# Designing a minibinder against an SHSP domain-containing protein

The target is an SHSP domain-containing protein.

Target sequence: MFNPNKEFWDIFEDIYEFFGSGRPRLLVSKIYRPPANVFETDELIVIQLSLSGTRREDIRVEYSGEYLTVRGIRRDMDPETGRKYHTVEIFFGPFERKFCVGKEIDVDNIETRYADGLLVIKIPKKKKRSVEIEVIEEEE

Starting binder sequence: EILIDFPKNASLEEIIREVRKILKGFDILSWEVYPAEKDGLEVVILDVRVLNENGEEEFWELMFFVDKENQ

Folding the sequences together gives this model.
């Protein structure tokens, strides 16, 4: 169990124990964080993610532990080799965003739509319960 | 983008040294560590948000795993 209150370098004691007697390996990746808008209404939490150039099949959306996680990979699909770049501003590669949306949501009715490079996730809030309690008249 | 293979008997200090090299020159703004599974393998993910030399934020992921071919 990783202790969230440890200092950064002290966490490596726990990571070291994870390796056990096996051969340790480390993969280091720069992960792109796509721009996002997050807003809510009385009924919804809405997340908008700019994922231009990402194929729908390369996008994964998961809800766990009060977090909605969007991850995937934006691939450079152009076949050209030997490129001489004059400007490079588009990140191709893995991406991830994690949003705290809490527990008061209707997980079963989360809807997603991906069009024109924009991913829109609509998260309904749980309905507040209001129950009229019947007043029973006592017979005398 | 960078794969680092450690010797089978690598010490904690050796692992920390390599990570310090990777993060040299960056300020660590925040981090999160958690276990995960990738392609059927148990891994430990360390996500780090850093500030680079130009004052720009970068998000790095360090995935630690064990090579089961070398057990």
């Amino acid at each position: 169990m990783f202790n969230p209150n440890k200092e950064f370098w002290d966490i490596f004691e726990d990571i070291y124990e994870f390796f056990g007697s096996g051969r340790p390996r480390l993969l280091v990746s720069k992960i792109y964080r796509p721009p996002a808008n997050v807003f809510e209404t009385d009924e919804l939490i809405v997340i908008q993610l700019s994922l231009s150039g990402t194929r729908r099949e390369d996008i994964r959306v998961e809800y766990s532990g009060e977090y909605l996680t969007v991850r995937g990979i934006r691939r450079d699909m152009d076949p050209e080799t030997g490129r001489k770049y004059h400007t490079v501003e588009i990140f191709f590669g893995p991406f991830e965003r994690k949003f705290c949306v809490g527990k008061e949501i209707d997980v079963d009715n989360i809807e997603t739509r991906y069009a024109d490079g924009l991913l829109v996730i609509k998260i309904p809030k749980k309905k507040k319960r209001s129950v009229e309690i019947e007043v029973i008249e006592e017979e005398e | 983008e960078i794969l680092i293979d450690f010797p089978k008997n690598a010490s904690l200090e050796e692992i920390i040294r390599e990570v310090r090299k990777i993060l040299k020159g960056f300020d660590i703004l925040s981090w999160e560590v958690y276990p995960a599974e990738k392609d059927g393998l148990e891994v430990v993910i360390l996500d780090v948000r850093v500030l680079n030399e130009n004052g720009e934020e970068e998000f790095w992921e360090l995935m630690f795993f064990v090579d089961k071919e070398n057990q």

All structures and effects on binding described here are computed predictions rather than laboratory measurements.

## Step 1: R20V+F64E

With R20V+F64E, the binder is predicted to end up binding far worse than the starting design, our first reference. Arg20, in the binder's helix, rests against target Trp9, whereas valine finds no steady partner. Phe64, on the fourth strand, sits among target Phe12, Ile15, Phe19 and Leu26, whereas glutamate only grazes Pro24 and Arg25.

Placing a charge in that hydrophobic cluster is the likelier problem, although this step cannot separate the changes. Both are discarded.

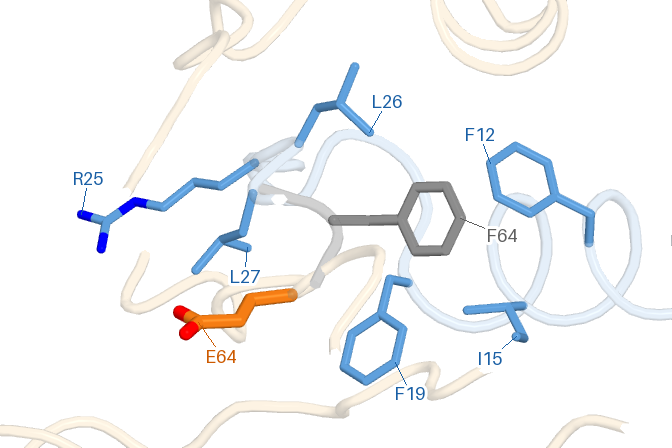
F64E near target Phe12, Ile15, Phe19 and Leu26, with the old side chain gray, the new one orange and target residues blue. The close-ups each come from a single predicted structure, whose polar contacts are dashed; only those that persist from model to model count as bonds in the text.

## Step 2: F59V

Predicted binding after F59V is about the same. Binder Phe59, on the fourth strand, leans on target Ile31 and Arg33. Valine gives up that packing but preserves the backbone hydrogen bond to Ile31, suggesting that the ring offers little net benefit. The reference stays.

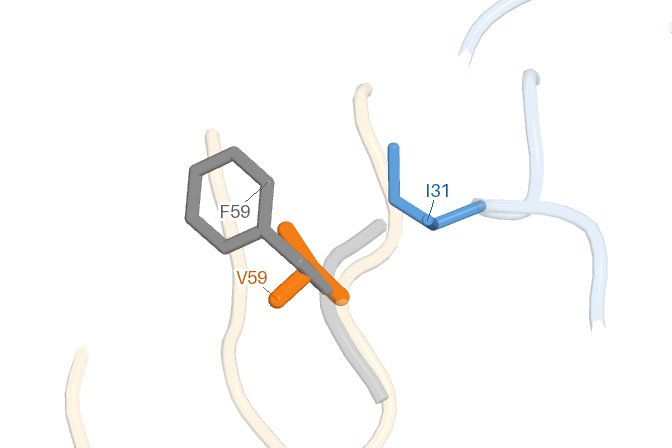
F59V beside target Ile31, with the old binder superimposed on the new pose.

## Step 3: V33L

As long as V33L is included, the binder is expected to track the reference closely. Val33, on the second strand, touches target Phe2, and the longer leucine also reaches Ile15. An extra hydrophobic contact need not bring a gain, and valine stays.

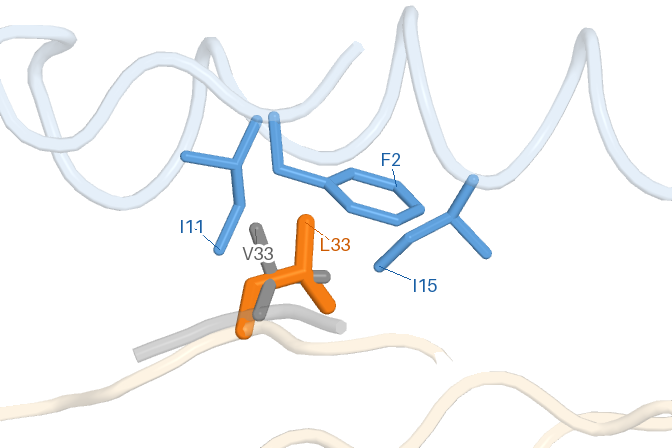
V33L with target Phe2, Ile11 and Ile15.

## Step 4: E58F+E61V

Here is what E58F+E61V does to this binder: it raises predicted affinity. Both positions lie on the fourth strand. Glu58 forms a salt bridge with target Lys30; phenylalanine trades it for broader packing against Lys30, Ile31, Tyr32 and Phe91. Binder Glu61 sits near the like charge of target Glu96; valine removes that pairing while keeping the contact with Ile31 and the backbone bond to Ser29.

More buried surface, less repulsion or both could explain the gain. The pair enters the reference.

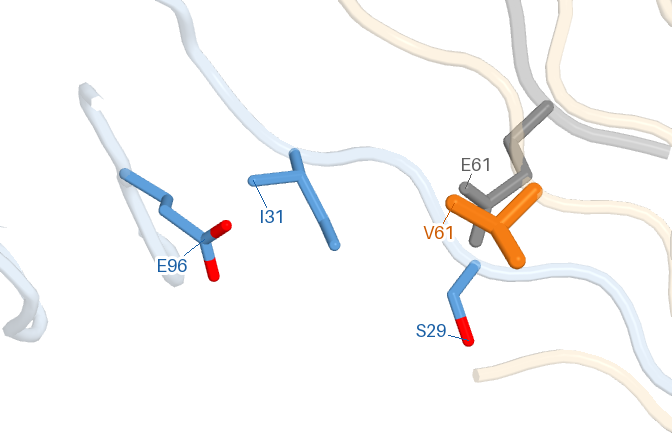
E61V with target Ser29, Ile31 and Glu96.

## Step 5: I2L

In models of the complex, the I2L variant binds more favorably than the reference. Either residue at this first-strand position makes a backbone hydrogen bond with target Val28, and binder Glu1 actually loses a hydrogen bond to target Ser29. The contacts do not explain the improvement. Leu2 is carried forward.

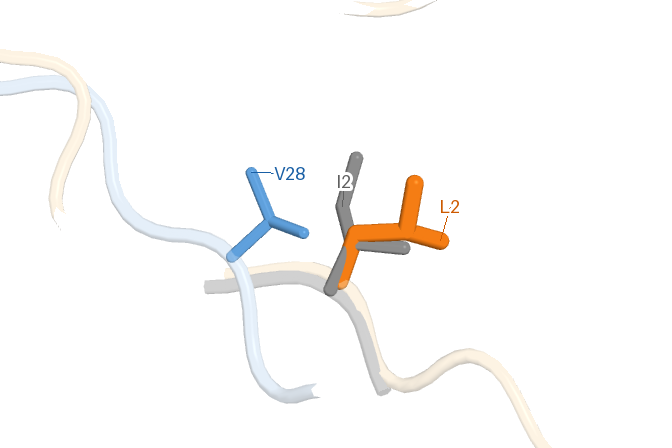
I2L beside target Val28.

## Step 6: F59V

Following F59V, computed binding to the target is enhanced. The backbone bond to target Ile31 persists, while packing against Arg33 disappears, as does binder Val61's contact with target Ile31. These losses offer no obvious reason for a gain.

The same change is neutral in step 2, but the binder now carries Leu2, Phe58 and Val61. Perhaps valine's preference for strands pays off only in this setting. Val59 joins the reference.

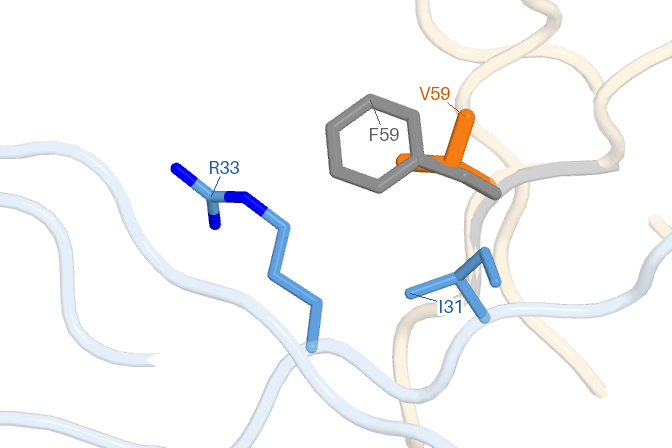
F59V with target Ile31 and Arg33.

## Step 7: W31M+V43E

As for W31M+V43E, the modelled binder ends up binding worse. Trp31, on the second strand, lies against target Lys6, Phe8 and Ile11, and methionine loses Lys6. Binder Val43, on the third strand, brushes target Phe18, while glutamate makes no lasting contact. Either losing the broad ring or adding charge near a hydrophobic surface could be responsible. Neither change is kept.

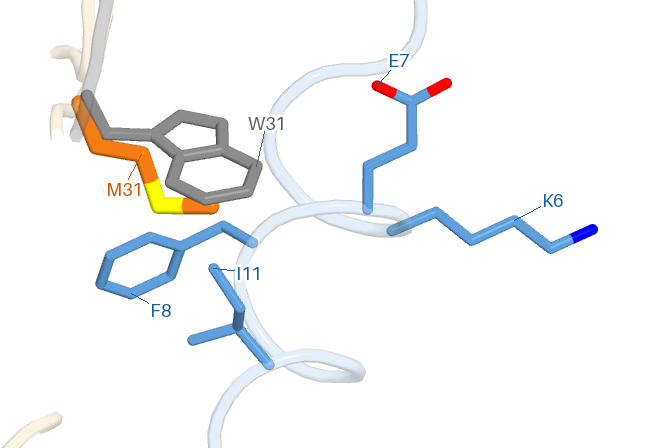
W31M with target Lys6, Glu7, Phe8 and Ile11.

## Step 8: K8E

Binding after K8E is predicted to be essentially the same. Lys8, in a binder loop, skims the target from Ser21 to Pro24. Glutamate settles against target Arg23, but the opposite charges form no salt bridge. The reference keeps lysine.

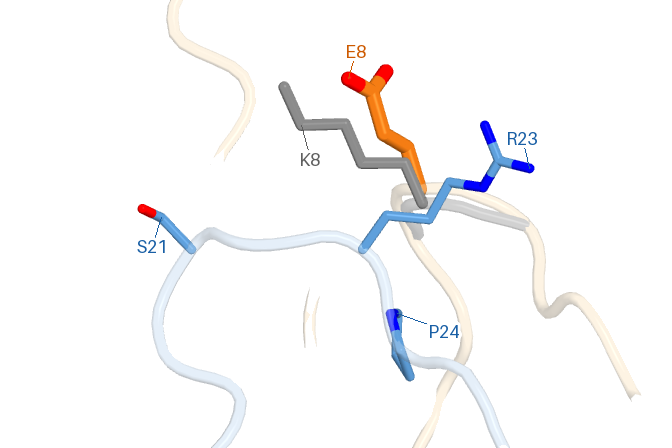
K8E near target Ser21, Arg23 and Pro24.

## Step 9: V33M

With V33M included, the binder is expected to stay level with the reference. Methionine exchanges valine's contact with target Phe2 for contacts with Ile11 and Ile15 on the target helix. Together with step 3, this suggests that position 33 accepts several hydrophobic side chains without rewarding extra reach. Val33 remains.

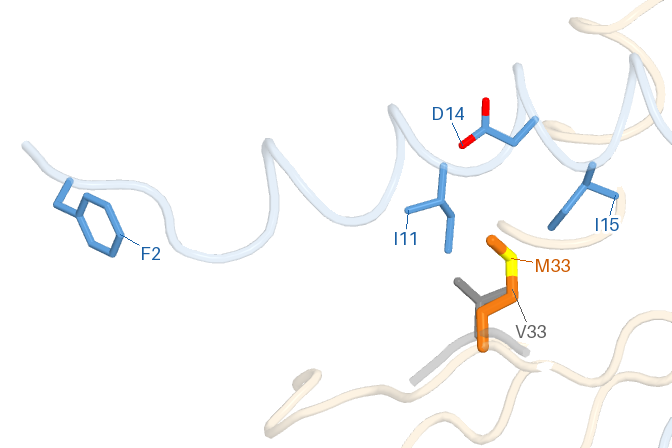
V33M among target Phe2, Ile11, Asp14 and Ile15.

## Step 10: L12Y+R20V

L12Y+R20V leaves this binder's predicted affinity about unchanged. In the binder's helix, Tyr12 meets target Phe12, Glu13 and Tyr16 just as leucine does, and Val20 this time maintains arginine's contact with target Trp9. The pair is not adopted, but the tolerance of R20V here strengthens the suspicion that F64E drives the loss in step 1.

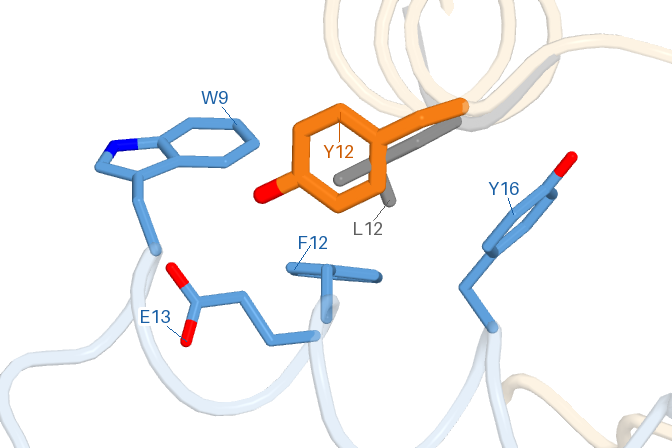
L12Y with target Trp9, Phe12, Glu13 and Tyr16.

## Step 11: V48M

In the modelled complex, the V48M variant binds less favorably than the reference. Both side chains reach from the third strand to target Phe8, and binder Val33 even gains a contact with target Ile11. The contacts alone leave the loss unexplained; compact valine may simply fit better than long, flexible methionine. Val48 stays.

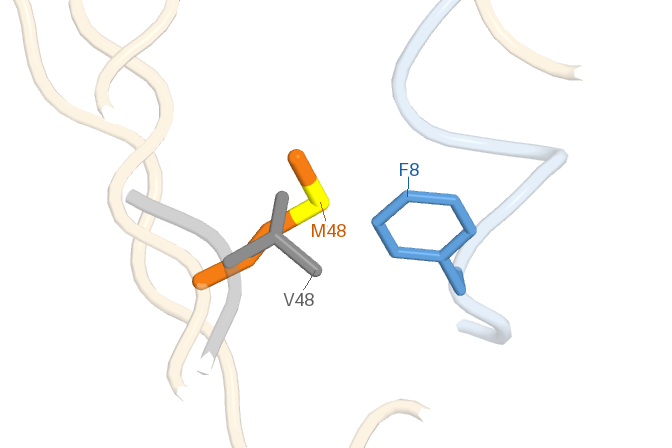
V48M beside target Phe8.

## Step 12: W31M+V59M

Following W31M+V59M, predicted binding is reduced. Binder Met31 again loses target Lys6, though it keeps Phe8 and Ile11 and adds Phe2 and Glu7. Binder Met59 restores packing against target Arg33. Meanwhile, target Trp9 loses contact with binder Val19, Arg20 and Leu23 and meets Leu12 instead.

Both variants containing W31M fare worse, which hints that tryptophan matters, but neither isolates it. The reference stands.

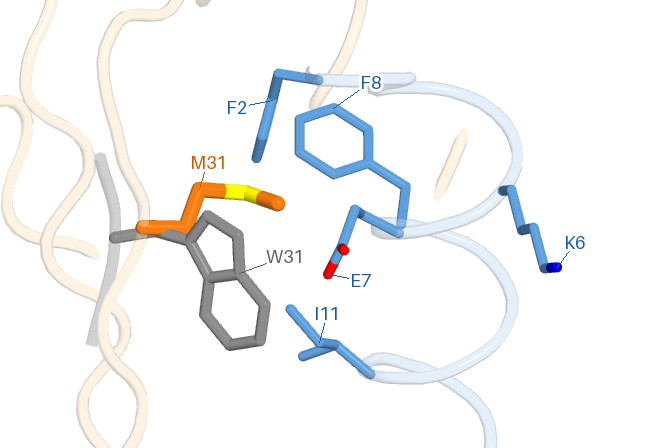
W31M with target Phe2, Lys6, Glu7, Phe8 and Ile11.

## Step 13: L3N

With L3N, the binder is predicted to end up binding about as well as before. Leu3, on the first strand, rests on target Leu27, while asparagine only brushes Arg25, Leu26 and Leu27. Binder Met63 also loses its packing on target Leu27, so covering that side chain appears dispensable. The change is not retained.

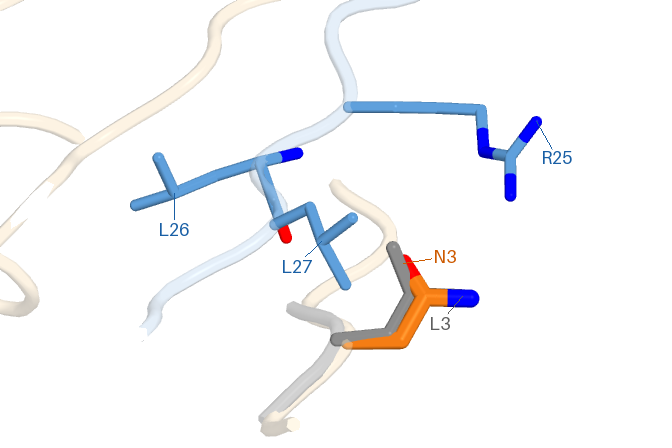
L3N alongside target Arg25, Leu26 and Leu27.

## Step 14: L12Y+D67E

Computed binding after L12Y+D67E is much the same. Binder Tyr12 again keeps leucine's partners. In the loop after the fourth strand, Glu67 preserves aspartate's backbone bond and salt bridge to target Arg23 and adds a salt bridge to Arg25. Competition from water may limit the value of that extra pairing. Neither change carries forward.

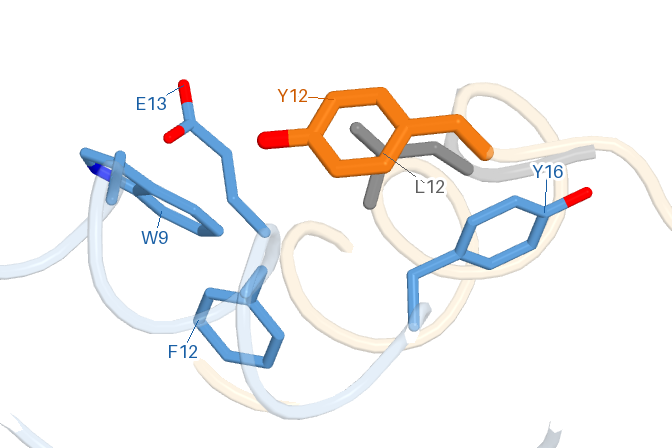
L12Y near target Trp9, Phe12, Glu13 and Tyr16.

## Step 15: F65M

A binder carrying F65M is expected to track the reference closely. On the fourth strand, methionine keeps phenylalanine's backbone bond and packing with target Arg25. It also reaches target Leu27 as binder Met63 loses that contact. An aromatic ring seems unnecessary here, but without a gain Phe65 stays.

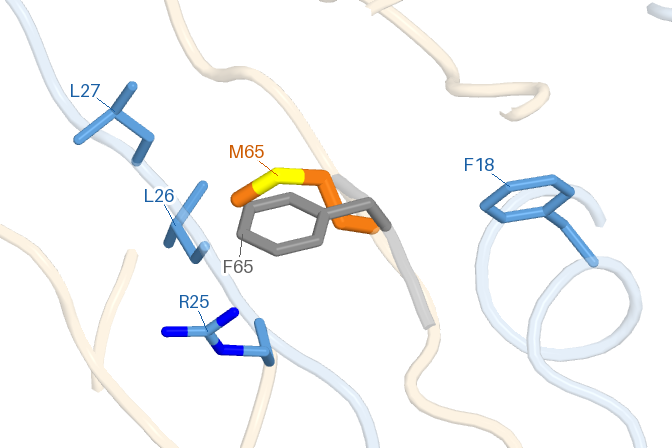
F65M with target Phe18, Arg25, Leu26 and Leu27.

## Step 16: L46V

Here is what L46V does: it keeps predicted affinity roughly unchanged. Leu46, on the third strand, touches target Phe8, Ile11 and Phe12, while the shorter valine reaches only Ile11. Binder Val44 gains a contact with target Ile15, which may partly compensate. The reference keeps leucine.

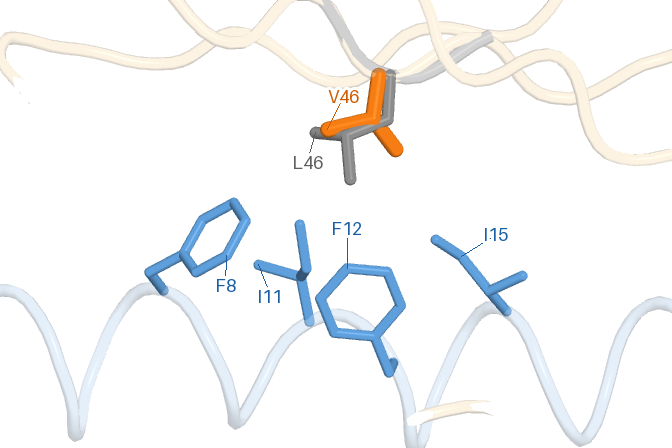
L46V with target Phe8, Ile11, Phe12 and Ile15.

## Step 17: E57F

In the predicted complex, the E57F variant binds far less favorably than the reference. Glu57, on the fourth strand, holds target Arg33 through a backbone hydrogen bond, packing and a salt bridge. Phenylalanine sustains none of these. Binder Arg49 also loses its contact with target Arg33, and binder Phe58 with target Ile31. Glutamate probably fastens this end of the strand pairing, and it stays.

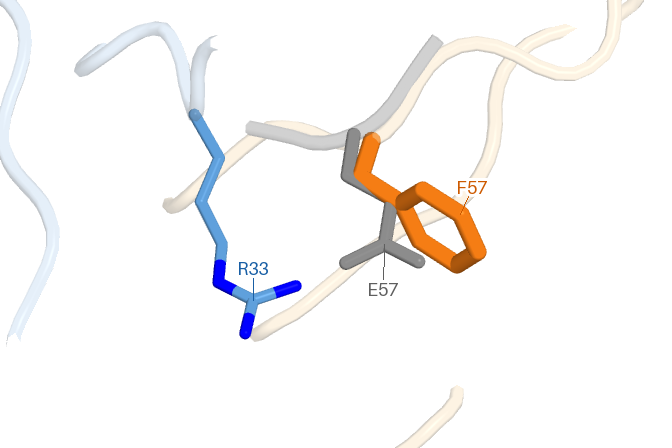
E57F near target Arg33.

## The final design: I2L+E58F+F59V+E61V

The best design combines the changes from steps 4, 5 and 6 and is predicted to bind far better than the start, with a confidently modelled interface.

Final binder sequence: ELLIDFPKNASLEEIIREVRKILKGFDILSWEVYPAEKDGLEVVILDVRVLNENGEEFVWVLMFFVDKENQ

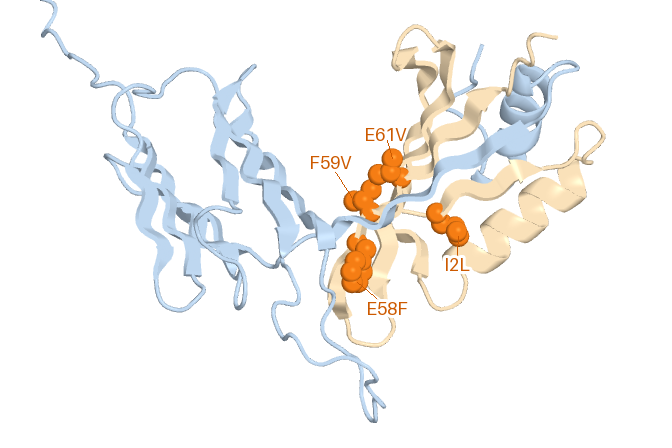
The final complex, with the target pale blue, the binder pale orange and side chains that differ from the start as orange spheres.

## What this target wants from a binder

The predictions favor a binder whose first and fourth strands pair with the target backbone between Arg23 and Arg33, while hydrophobic side chains cover the target helix. On the binder, that means a large hydrophobe such as Phe64, compact Val48 and probably the broad ring of Trp31. They also favor Leu2, acidic Glu57 facing target Arg33, aromatic Phe58 together with uncharged Val61 and, in that setting, small Val59.

Binder positions 3, 8, 12, 33, 46, 65 and 67 tolerate the alternatives tried without a predicted gain. The predictions argue against trading Glu57 for an aromatic ring, lengthening Val48 to methionine and, most likely, placing a charge at position 64.